A lone phenylalanine, set in a beta strand, is the only aromatic residue at this site on LolB, an outer-membrane lipoprotein from Burkholderiales. Around it lie small and aliphatic side chains, several threonines and a scattering of charges. The binder was a nanobody of 117 residues, with recognition loops CDR1, CDR2 and CDR3. None of these designs was made or assayed, and every structure and outcome was computed.

Target sequence, possibly a single domain: MACVSLIQRLALHSLAAIAVCTGVGCAQYSGLQAKPSVDGAERWQGRIAVLVESSPKQAFSANFDLQGNSQNGQMELSTTLGTTLAQLRWSTQEAQLEAGGTTRTFPSLRELTLAAMGAELPLDALLQWLRGVPASSEGWQSDLREFESGRLNAQRLKPEPRVDLKIIMDR

Starting nanobody: QVQLQESGGGLVQAGGSLRLSCAASGSLSPFKFMGWYRQAPGKQRELVAVIFNHFHIKADSVKGRFTISRDNAKNTVYLQMDSLRPEDTAVYYCNAFIFGDDAEEYWGQGTQVTVSS

Here is the predicted structure of the unmutated complex.
């Protein structure tokens, strides 16, 4: 019985296609995901830093743990001592920021990232960059030359102010 | 390469006030202060106050008494401590982050605050 049904790079799993895949013993998506760049439930960990070149400049940095995709996901931001700074959660319907004992709801992911990190982040493109895939986003330029060492840089050149984004992924 | 130096600690009577400062020395930029932690004898280092974007995150025990602020032009962060209590006695550490090649996090050496009853 071969459960090859999800060899394509799409979300594999939670579907108990078991009832449908009546062939050989399935290794559909089996086993633990060491790096969440496979189907469905991708996960990334590391450090994120954002610099907004406003007057005065605004800087943000934290450890991050990001799971999901641009339509449904969550991100925890923390200090290196493990103190949670914020929990971000989003779906197609809403986006939430929990910090400092309060929770705020936002109508969009754009507004959530602005509130949490001081800049609108292009999460669709960011998730591709985190996979090492170039992706365009209006006003942004990415630099993936150091991706193999776990580093990713990007800049928003328009609109002003400029935004610098740096991510260092855990290995 | 970057050194953080806390100052403003000392001995104060209960009910008194102190203002802690943390200044960066060294030649790295951009530079961002994160906040203040403290460690009492025999205890783990704990959060006092952090500036996180639009939020000032404070321990419940210091809400209403402590105020965090920063001056990015002077590379300095401040902790104003009012209505001090003996249980605020601890070594206070500042914490900062550098937006650079390795996104490094730095800690100061600490300043002692002692509140007598």
């Amino acid at each position: 019985m071969a459960c090859v049904s999800l060899i394509q790079r799409l979300a594999l799993h939670s579907l108990a296609a078991i009832a449908v895949c009546t062939g050989v013993g399935c290794a559909q998506y089996s086993g633990l995901q060491a790096k969440p760049s496979v189907d469905g439930a991708e996960r990334w960990q590391g450090r994120i830093a954002v610099l907004v070149e406003s007057s005065p400049k605004q800087a943000f940095s934290a450890n991050f743990d990001l799971q999901g995709n641009s339509q449904n996901g969550q991100m925890e931001l923390s200090t290196t001592l493990g103190t949670t700074l914020a929990q971000l959660r989003w779906s197609t319907q809403e986006a939430q920021l929990e910090a400092g004992g309060t929770t705020r709801t936002f109508p969009s992911l754009r507004e959530l990232t602005l509130a949490a990190m001081g800049a609108e982040l292009p999460l669709d493109a960011l998730l591709q960059w985190l996979r090492g895939v170039p992706a365009s986003s209006e006003g942004w330029q990415s630099d993936l030359r150091e991706f193999e060492s776990g580093r990713l840089n990007a800049q928003r050149l328009k609109p002003e102010p400029r935004v610098d984004l740096k991510i260092i992924m855990d290995r | 390469q970057v050194q953080l130096q806390e100052s403003g600690g000392g001995l104060v009577q209960a009910g008194g006030s102190l203002r802690l400062s943390c200044a960066a020395s060294g030649s790295l930029s951009p530079f961002k202060f994160m906040g203040w932690y403290r460690q009492a004898p025999g205890k783990q280092r704990e959060l006092v106050a952090v500036i996180f974007n639009h939020f000032h995150i404070k321990a419940d025990s210091v809400k209403g008494r402590f105020t965090i602020s920063r001056d990015n032009a002077k590379n300095t962060v401040y902790l104003q401590m009012d209505s001090l209590r003996p249980e605020d006695t601890a070594v206070y550490y500042c914490n900062a982050f550098i937006f650079g090649d390795d996104a490094e996090e730095y800690w100061g050496q600490g300043t002692q605050v002692t509140v007598s009853s």

Numbering runs sequentially along each chain and follows no antibody scheme. Mutations always refer to the binder. The starting design, which could not be placed reliably on the target, served as the first running best.

Round 1 introduced F97V/F99R, and the binder was predicted to hold the target more loosely. Two CDR3 aromatic rings gave way to a small branched side chain and a positive charge. Neither design had a trustworthy pose, so no contact could explain the decline.

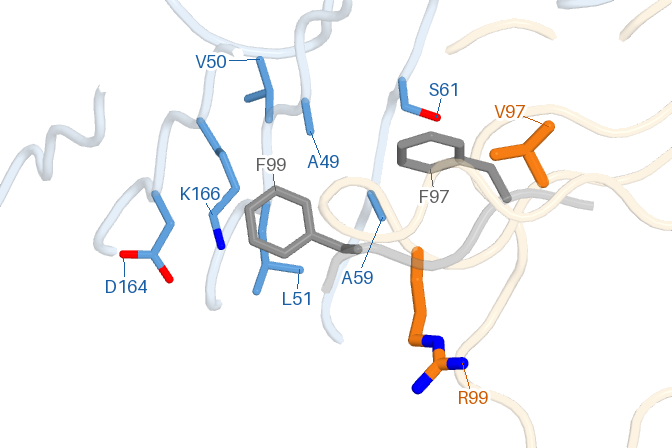
F97V/F99R near target A49, L51, S61 and K166, with old side chains gray, new ones orange and target residues blue, as in all the close-ups. Dashes in these pictures mark polar contacts in a single prediction; some don't hold up in repeat predictions, and the text doesn't count them.

In round 2 the binder was altered by F52D/D102V/E105H, and its predicted grip loosened. The mutations put an acid into CDR2 and removed two from CDR3. Placement stayed uncertain, leaving the cause unknown.

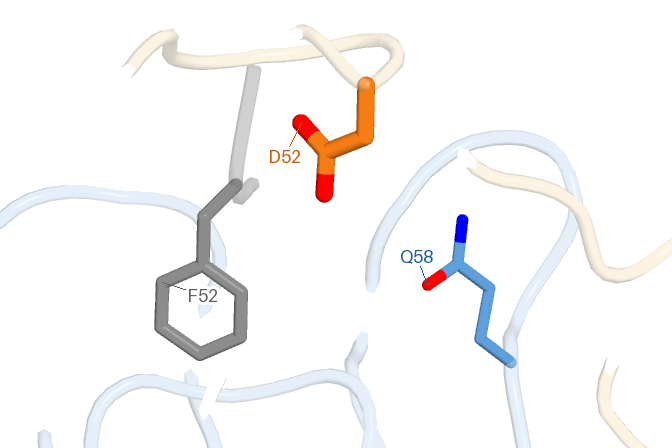
F52D beside target Q58, with the old binder laid onto the new pose.

F99I, in round 3, weakened predicted binding. Isoleucine kept this CDR3 position hydrophobic, so ring shape or size may have mattered, though there was still no dependable complex to inspect. The starting design remained the running best.

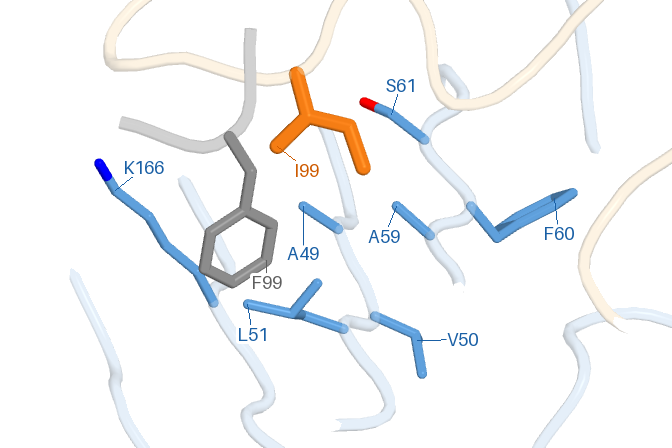
F99I with target A49, V50, L51 and K166.

Round 4 brought K32A/I57K/A103L, and the computed consequence was a large gain. A credible pose emerged. In CDR1, A32 rested against target A59 and F60. In CDR2, the binder's K57 lay along target T83 and hydrogen-bonded to the backbone of T84. In CDR3, L103 settled among target R47, A49, K166 and I168.

Leucine plausibly suited that patch because the stems of arginine and lysine offer nonpolar surface, while alanine could sit close to a strand where lysine might crowd it. No mutation could be credited alone, and all three were carried forward as the running best.

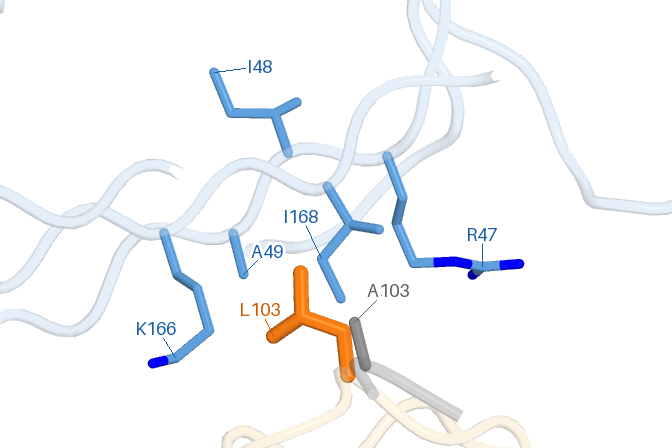
A103L among target R47, A49, K166 and I168.

The short version for round 5, V50I/F52D/D101G, was likely much worse binding. In CDR2, the binder's V50 had touched target L85, and F52 had nestled among target F60, L77, L85 and A86. In CDR3, the backbone of D101 had hydrogen-bonded to target R151. The variant could no longer be positioned reliably. Burying an acid among nonpolar residues is costly, which offered one possible cause.

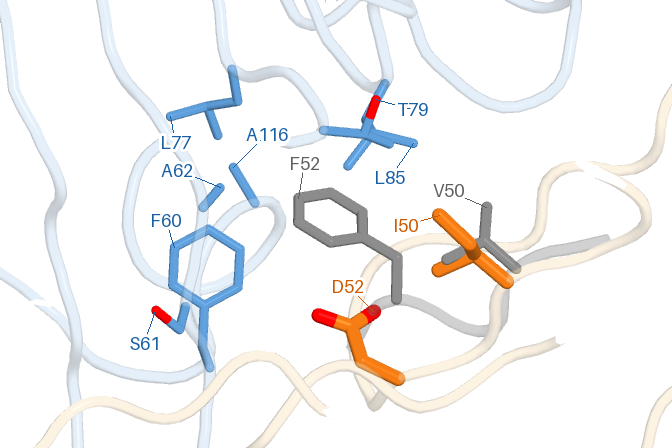
F52D/V50I near target F60, L77 and L85, with the variant laid onto the earlier design's pose.

When the binder took on V50Y/F55Y/D102Y in round 6, its predicted engagement was severely impaired. The pose again became uncertain. F55 in CDR2 had leaned on target L97 and A99, and D102 in CDR3 had formed a salt bridge with target R151. Tyrosine could not keep that charge pair, and it added bulk beside target L85 at binder position 50. Either might have contributed.

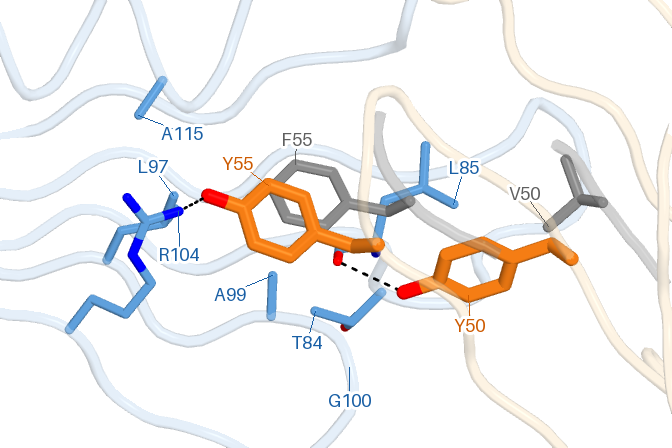
F55Y/V50Y with target L85, L97 and A99.

With F33Q in round 7, the binder was predicted to bind about as tightly as the running best. F33 in CDR1 had made no consistent contact, whereas glutamine hydrogen-bonded to the backbone of target S61. The binder's P30 and A32 gained contacts with target A59 and S61, but its F52 left target L77 and its F97 left S61. These changes may have cancelled out, and the mutation was not kept.

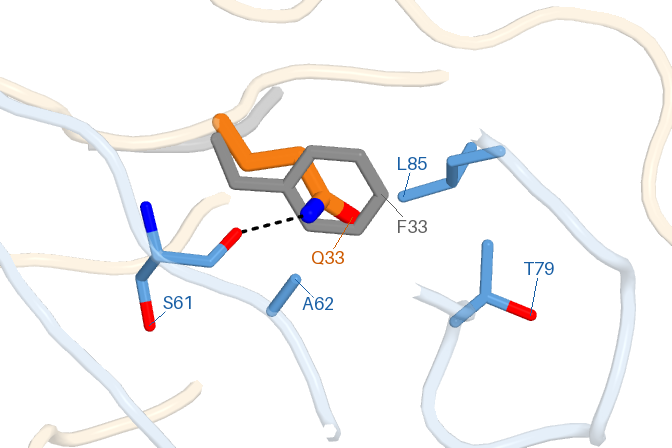
F33Q with target S61, A62, T79 and L85.

Round 8 altered the binder by F52S, loosening its modelled grip. Where the ring had reached target F60, L77, L85 and A86, serine only grazed F60. The binder's N53 also lost a hydrogen bond to the backbone of target A115, and F55 parted from target L97. In this arrangement of CDR2, the ring apparently supplied packing that new CDR1 contacts around target S61 could not replace.

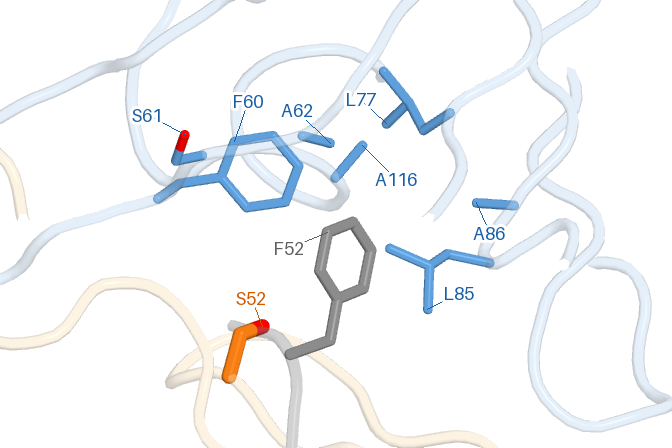
F52S with target F60, L77, L85 and A86.

S29A/F99L/G100P, in round 9, weakened predicted binding. Position 29 in CDR1 stayed clear of the target, and proline at 100 merely brushed target K166, as glycine had. F99, however, had spanned target A49, V50, L51, D164 and K166, while leucine reached only L51 and A59. The binder's D101 and D102 both lost their bonds to target R151, although the D101 backbone found K166. The smaller side chain, the stiffer proline or both may have unsettled CDR3.

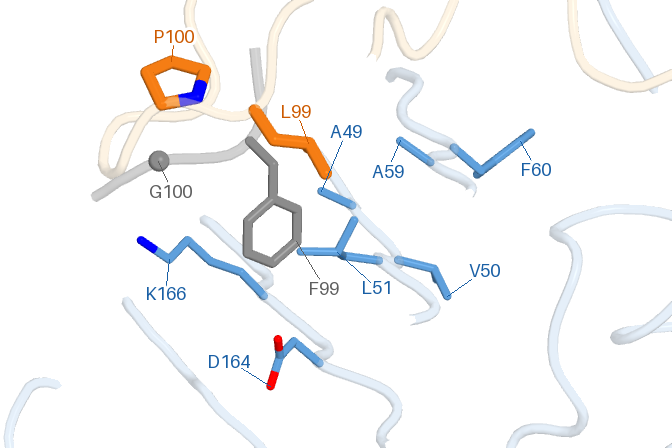
F99L/G100P with target A49, L51, A59 and K166.

For P30Q/F52L/F99A in round 10, the computed result was a large loss. P30 had rested on the target's K57, and the two phenylalanines had anchored separate loops. No reliable pose remained. Alanine could hardly cover the strand surface that F99 had occupied, but its share of the damage was not isolated.

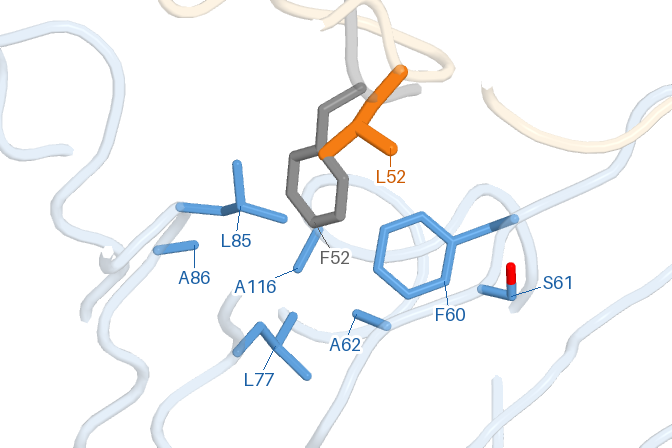
F52L with target F60, L77, L85 and A86.

Round 11 tried F99W/D102K, and the verdict was likely much worse binding. The model could not settle on a placement. Tryptophan may have been too large for the space F99 filled between target L51 and K166, and lysine put a positive charge where an acid had paired with target R151. Poor fit and repulsion were both plausible.

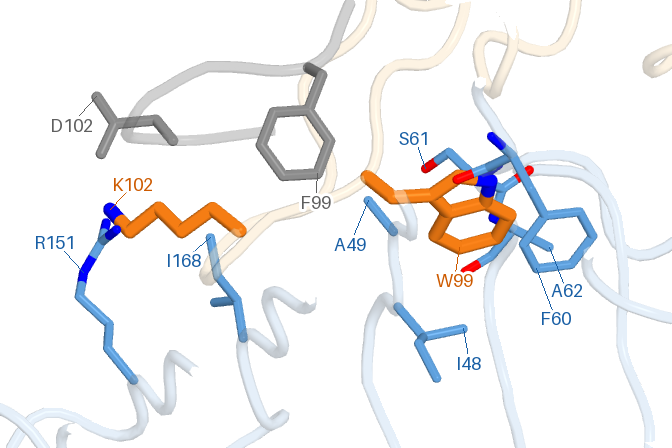
F99W/D102K near target A49, F60 and R151, with the variant laid onto the earlier design's pose.

With P30V/F31V in round 12, engagement was expected to be roughly preserved. Valine at 30 gave up proline's contact with the target's K57, and valine at 31 skimmed target A59 just as phenylalanine had. This stretch of CDR1 seemed to contribute little, and the running best stayed in place.

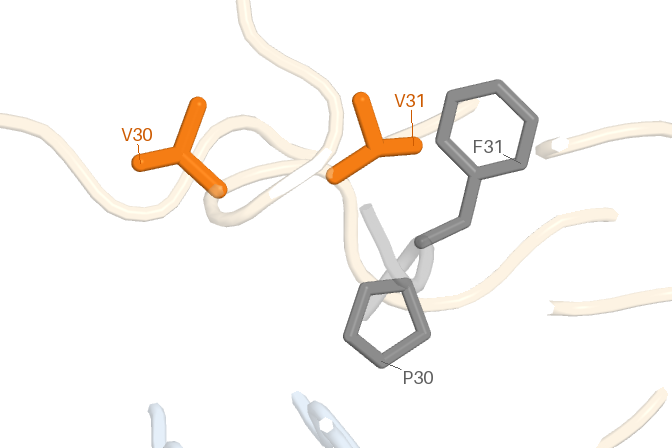
P30V/F31V, with the old binder laid onto the new pose and no target residue close enough to be drawn.

Round 13 introduced V50A/F52Y/F99S, and the binder was predicted to hold the target far more loosely. It lacked a convincing pose. Alanine shortened the side chain facing target L85, tyrosine brought a hydroxyl toward the nonpolar patch around target F60, and serine removed the broad ring from CDR3. Any of these could have hurt.

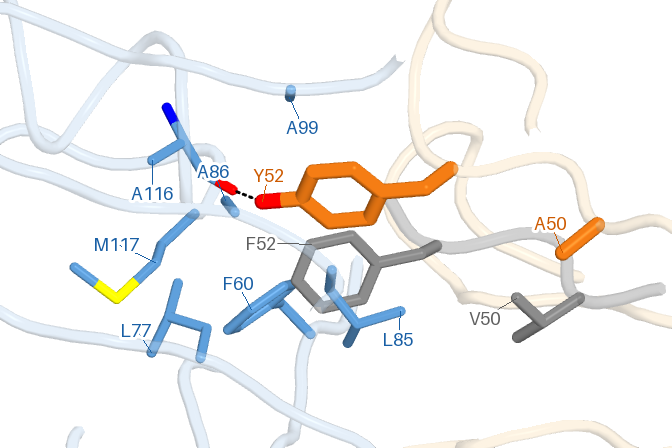
F52Y/V50A with target F60, L77, L85 and A86.

In round 14 the binder was altered by S29E/F97Y/L103Y, and its predicted grip loosened. E29 only glanced off target L51. F97 had lain against target S61 and T80, whereas tyrosine met R47 and hydrogen-bonded to T80. Y103 kept leucine's contacts with target R47, A49 and I168, lost K166, and hydrogen-bonded to S61.

The contacts did not clearly explain the decline. A hydroxyl must shed water to bond at an interface, so a new hydrogen bond need not bring a net gain.

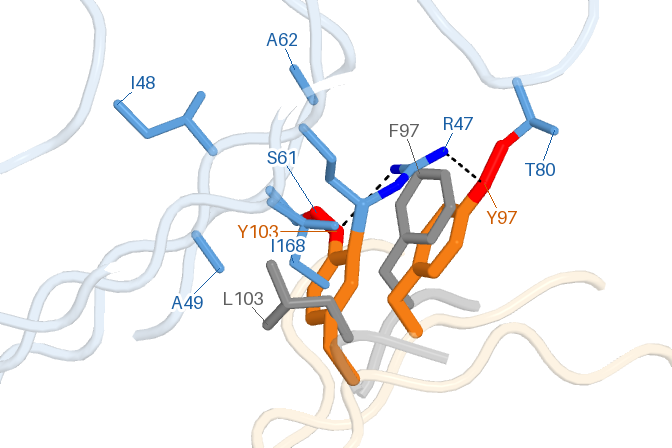
L103Y/F97Y with target R47, S61, T80 and I168.

F55L, in round 15, improved predicted binding. Phenylalanine had lain against target L97 and A99. Leucine instead met target F60 and A116, and its backbone hydrogen-bonded to that of the target's G100. The neighbouring binder residue H54 now pressed against target A116 and bonded to its backbone, while framework R45 reached target L81.

Meanwhile, the binder's A32 left target F60, and F52 withdrew from target L77 and L85. The smaller side chain seemed to let CDR2 reseat against the helix carrying A116. This design became the running best.

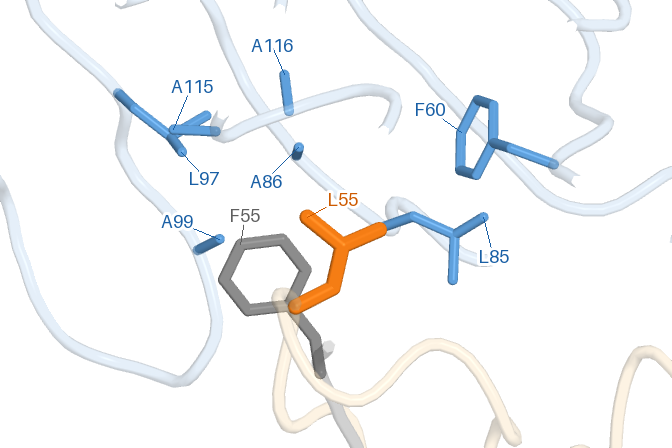
F55L with target F60, L97, A99 and A116.

Round 16 brought F52S/G100D, and the computed consequence was a gain. F52 had by then been touching only target F60, and serine made no lasting contact. The binder's H54 extended onto target F60 and M117, and its M34 reached target S61, although L103 lost target R47. D100 brushed target K166 as lightly as glycine had, with no salt bridge, though an acid may have suited that basic neighbourhood.

F52S had hurt in round 8, when the ring had more work to do. After F55L, removing it may have made room for H54, but its effect could not be separated from that of G100D. Both were carried forward.

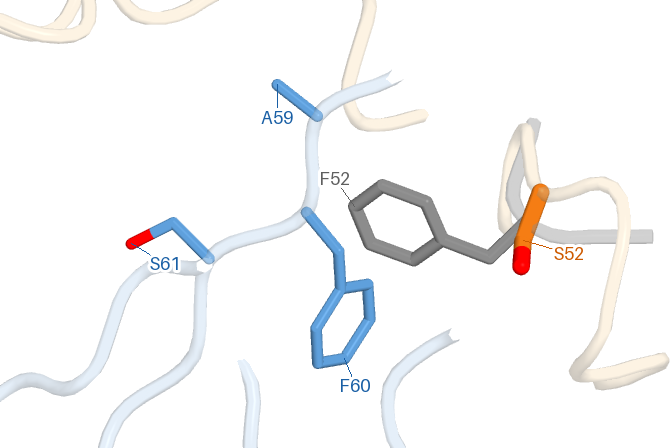
F52S near target A59, F60 and S61.

The short version for round 17, H54A, was likely much worse binding. Histidine had fitted against target F60, A116, M117 and G118 while hydrogen-bonding to the A116 backbone. Alanine retained only M117. Despite new contacts elsewhere, the binder's V50 lost target L85, F97 lost target A59, and D101 lost a salt bridge with target K166. This single mutation suggested that a ring able both to pack and to hydrogen-bond helped hold the wider interface in place.

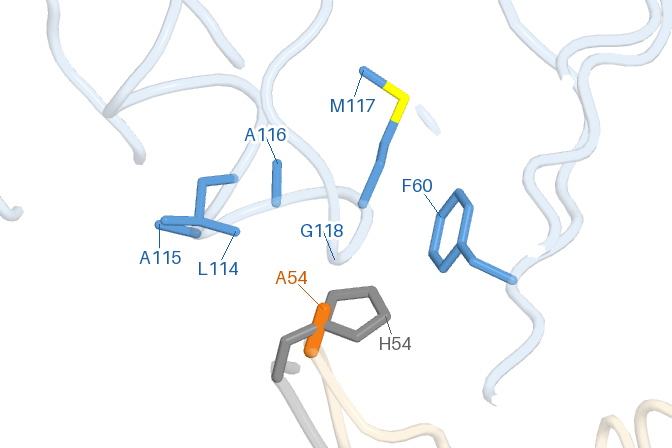
H54A with target F60, A116, M117 and G118.

When the binder took on F33Q in round 18, its predicted engagement was severely impaired. As in round 7, glutamine replaced a ring with no regular target contact and bonded to the backbone of target S61. The binder's A32 drew onto target F60 and S61, but M34 lost target S61, R45 lost target L81 and V50 lost target L85. The same bond may have pulled this remodelled interface out of register. A mutation that had been neutral in one background was harmful in another.

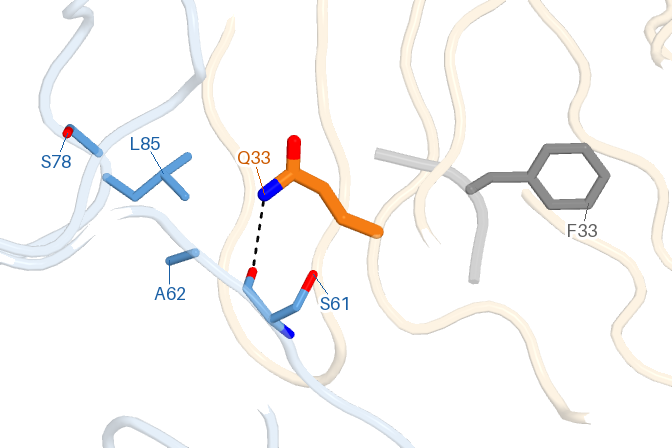
F33Q near target S61, A62 and L85, with the old binder laid onto the new pose.

The best design overall came from round 16 and carried K32A/F52S/F55L/I57K/G100D/A103L. It had a well-defined modelled interface and was predicted to bind far better than the start.

Final nanobody: QVQLQESGGGLVQAGGSLRLSCAASGSLSPFAFMGWYRQAPGKQRELVAVISNHLHKKADSVKGRFTISRDNAKNTVYLQMDSLRPEDTAVYYCNAFIFDDDLEEYWGQGTQVTVSS

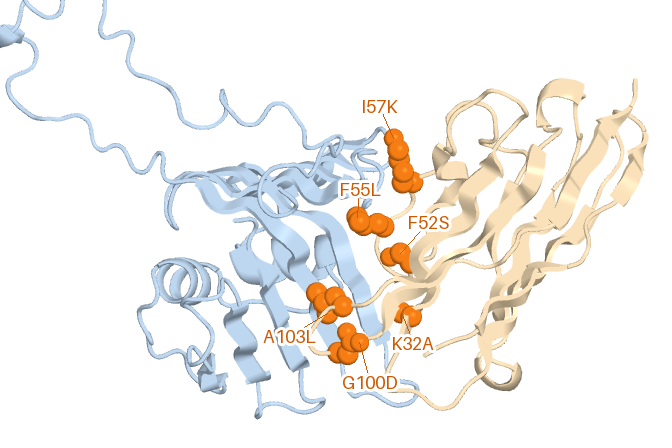
The whole final complex, with the target pale blue, the binder pale orange and the side chains that differ from the start as orange spheres.

Against this target, the predictions favored a CDR2 fitted around target F60 and A116, with histidine at binder position 54 for packing and a backbone hydrogen bond, and leucine at 55. The binder's V50 and K57 lay against target L85, and a small residue at 32 sat close to target A59. Framework Y37, R45 and W107 gathered around target L81.

In CDR3, the predictions favored phenylalanines at 97 and 99 across the strands bearing target A49, L51 and S61, and leucine at 103 beside target I168. Acids at 101 and 102 paired with target K166 and R151, respectively. Many of these preferences rested on combined mutations and were therefore less certain than those at 54 and 55.

The predictions argued against shrinking H54, replacing F99 or removing the CDR3 acids, since every design that did so fared worse. They also gave no reward for adding polar groups simply to gain hydrogen bonds. At binder position 52, they favored the ring while it filled the patch beside target F60, and accepted serine, alongside G100D, once CDR2 had shifted.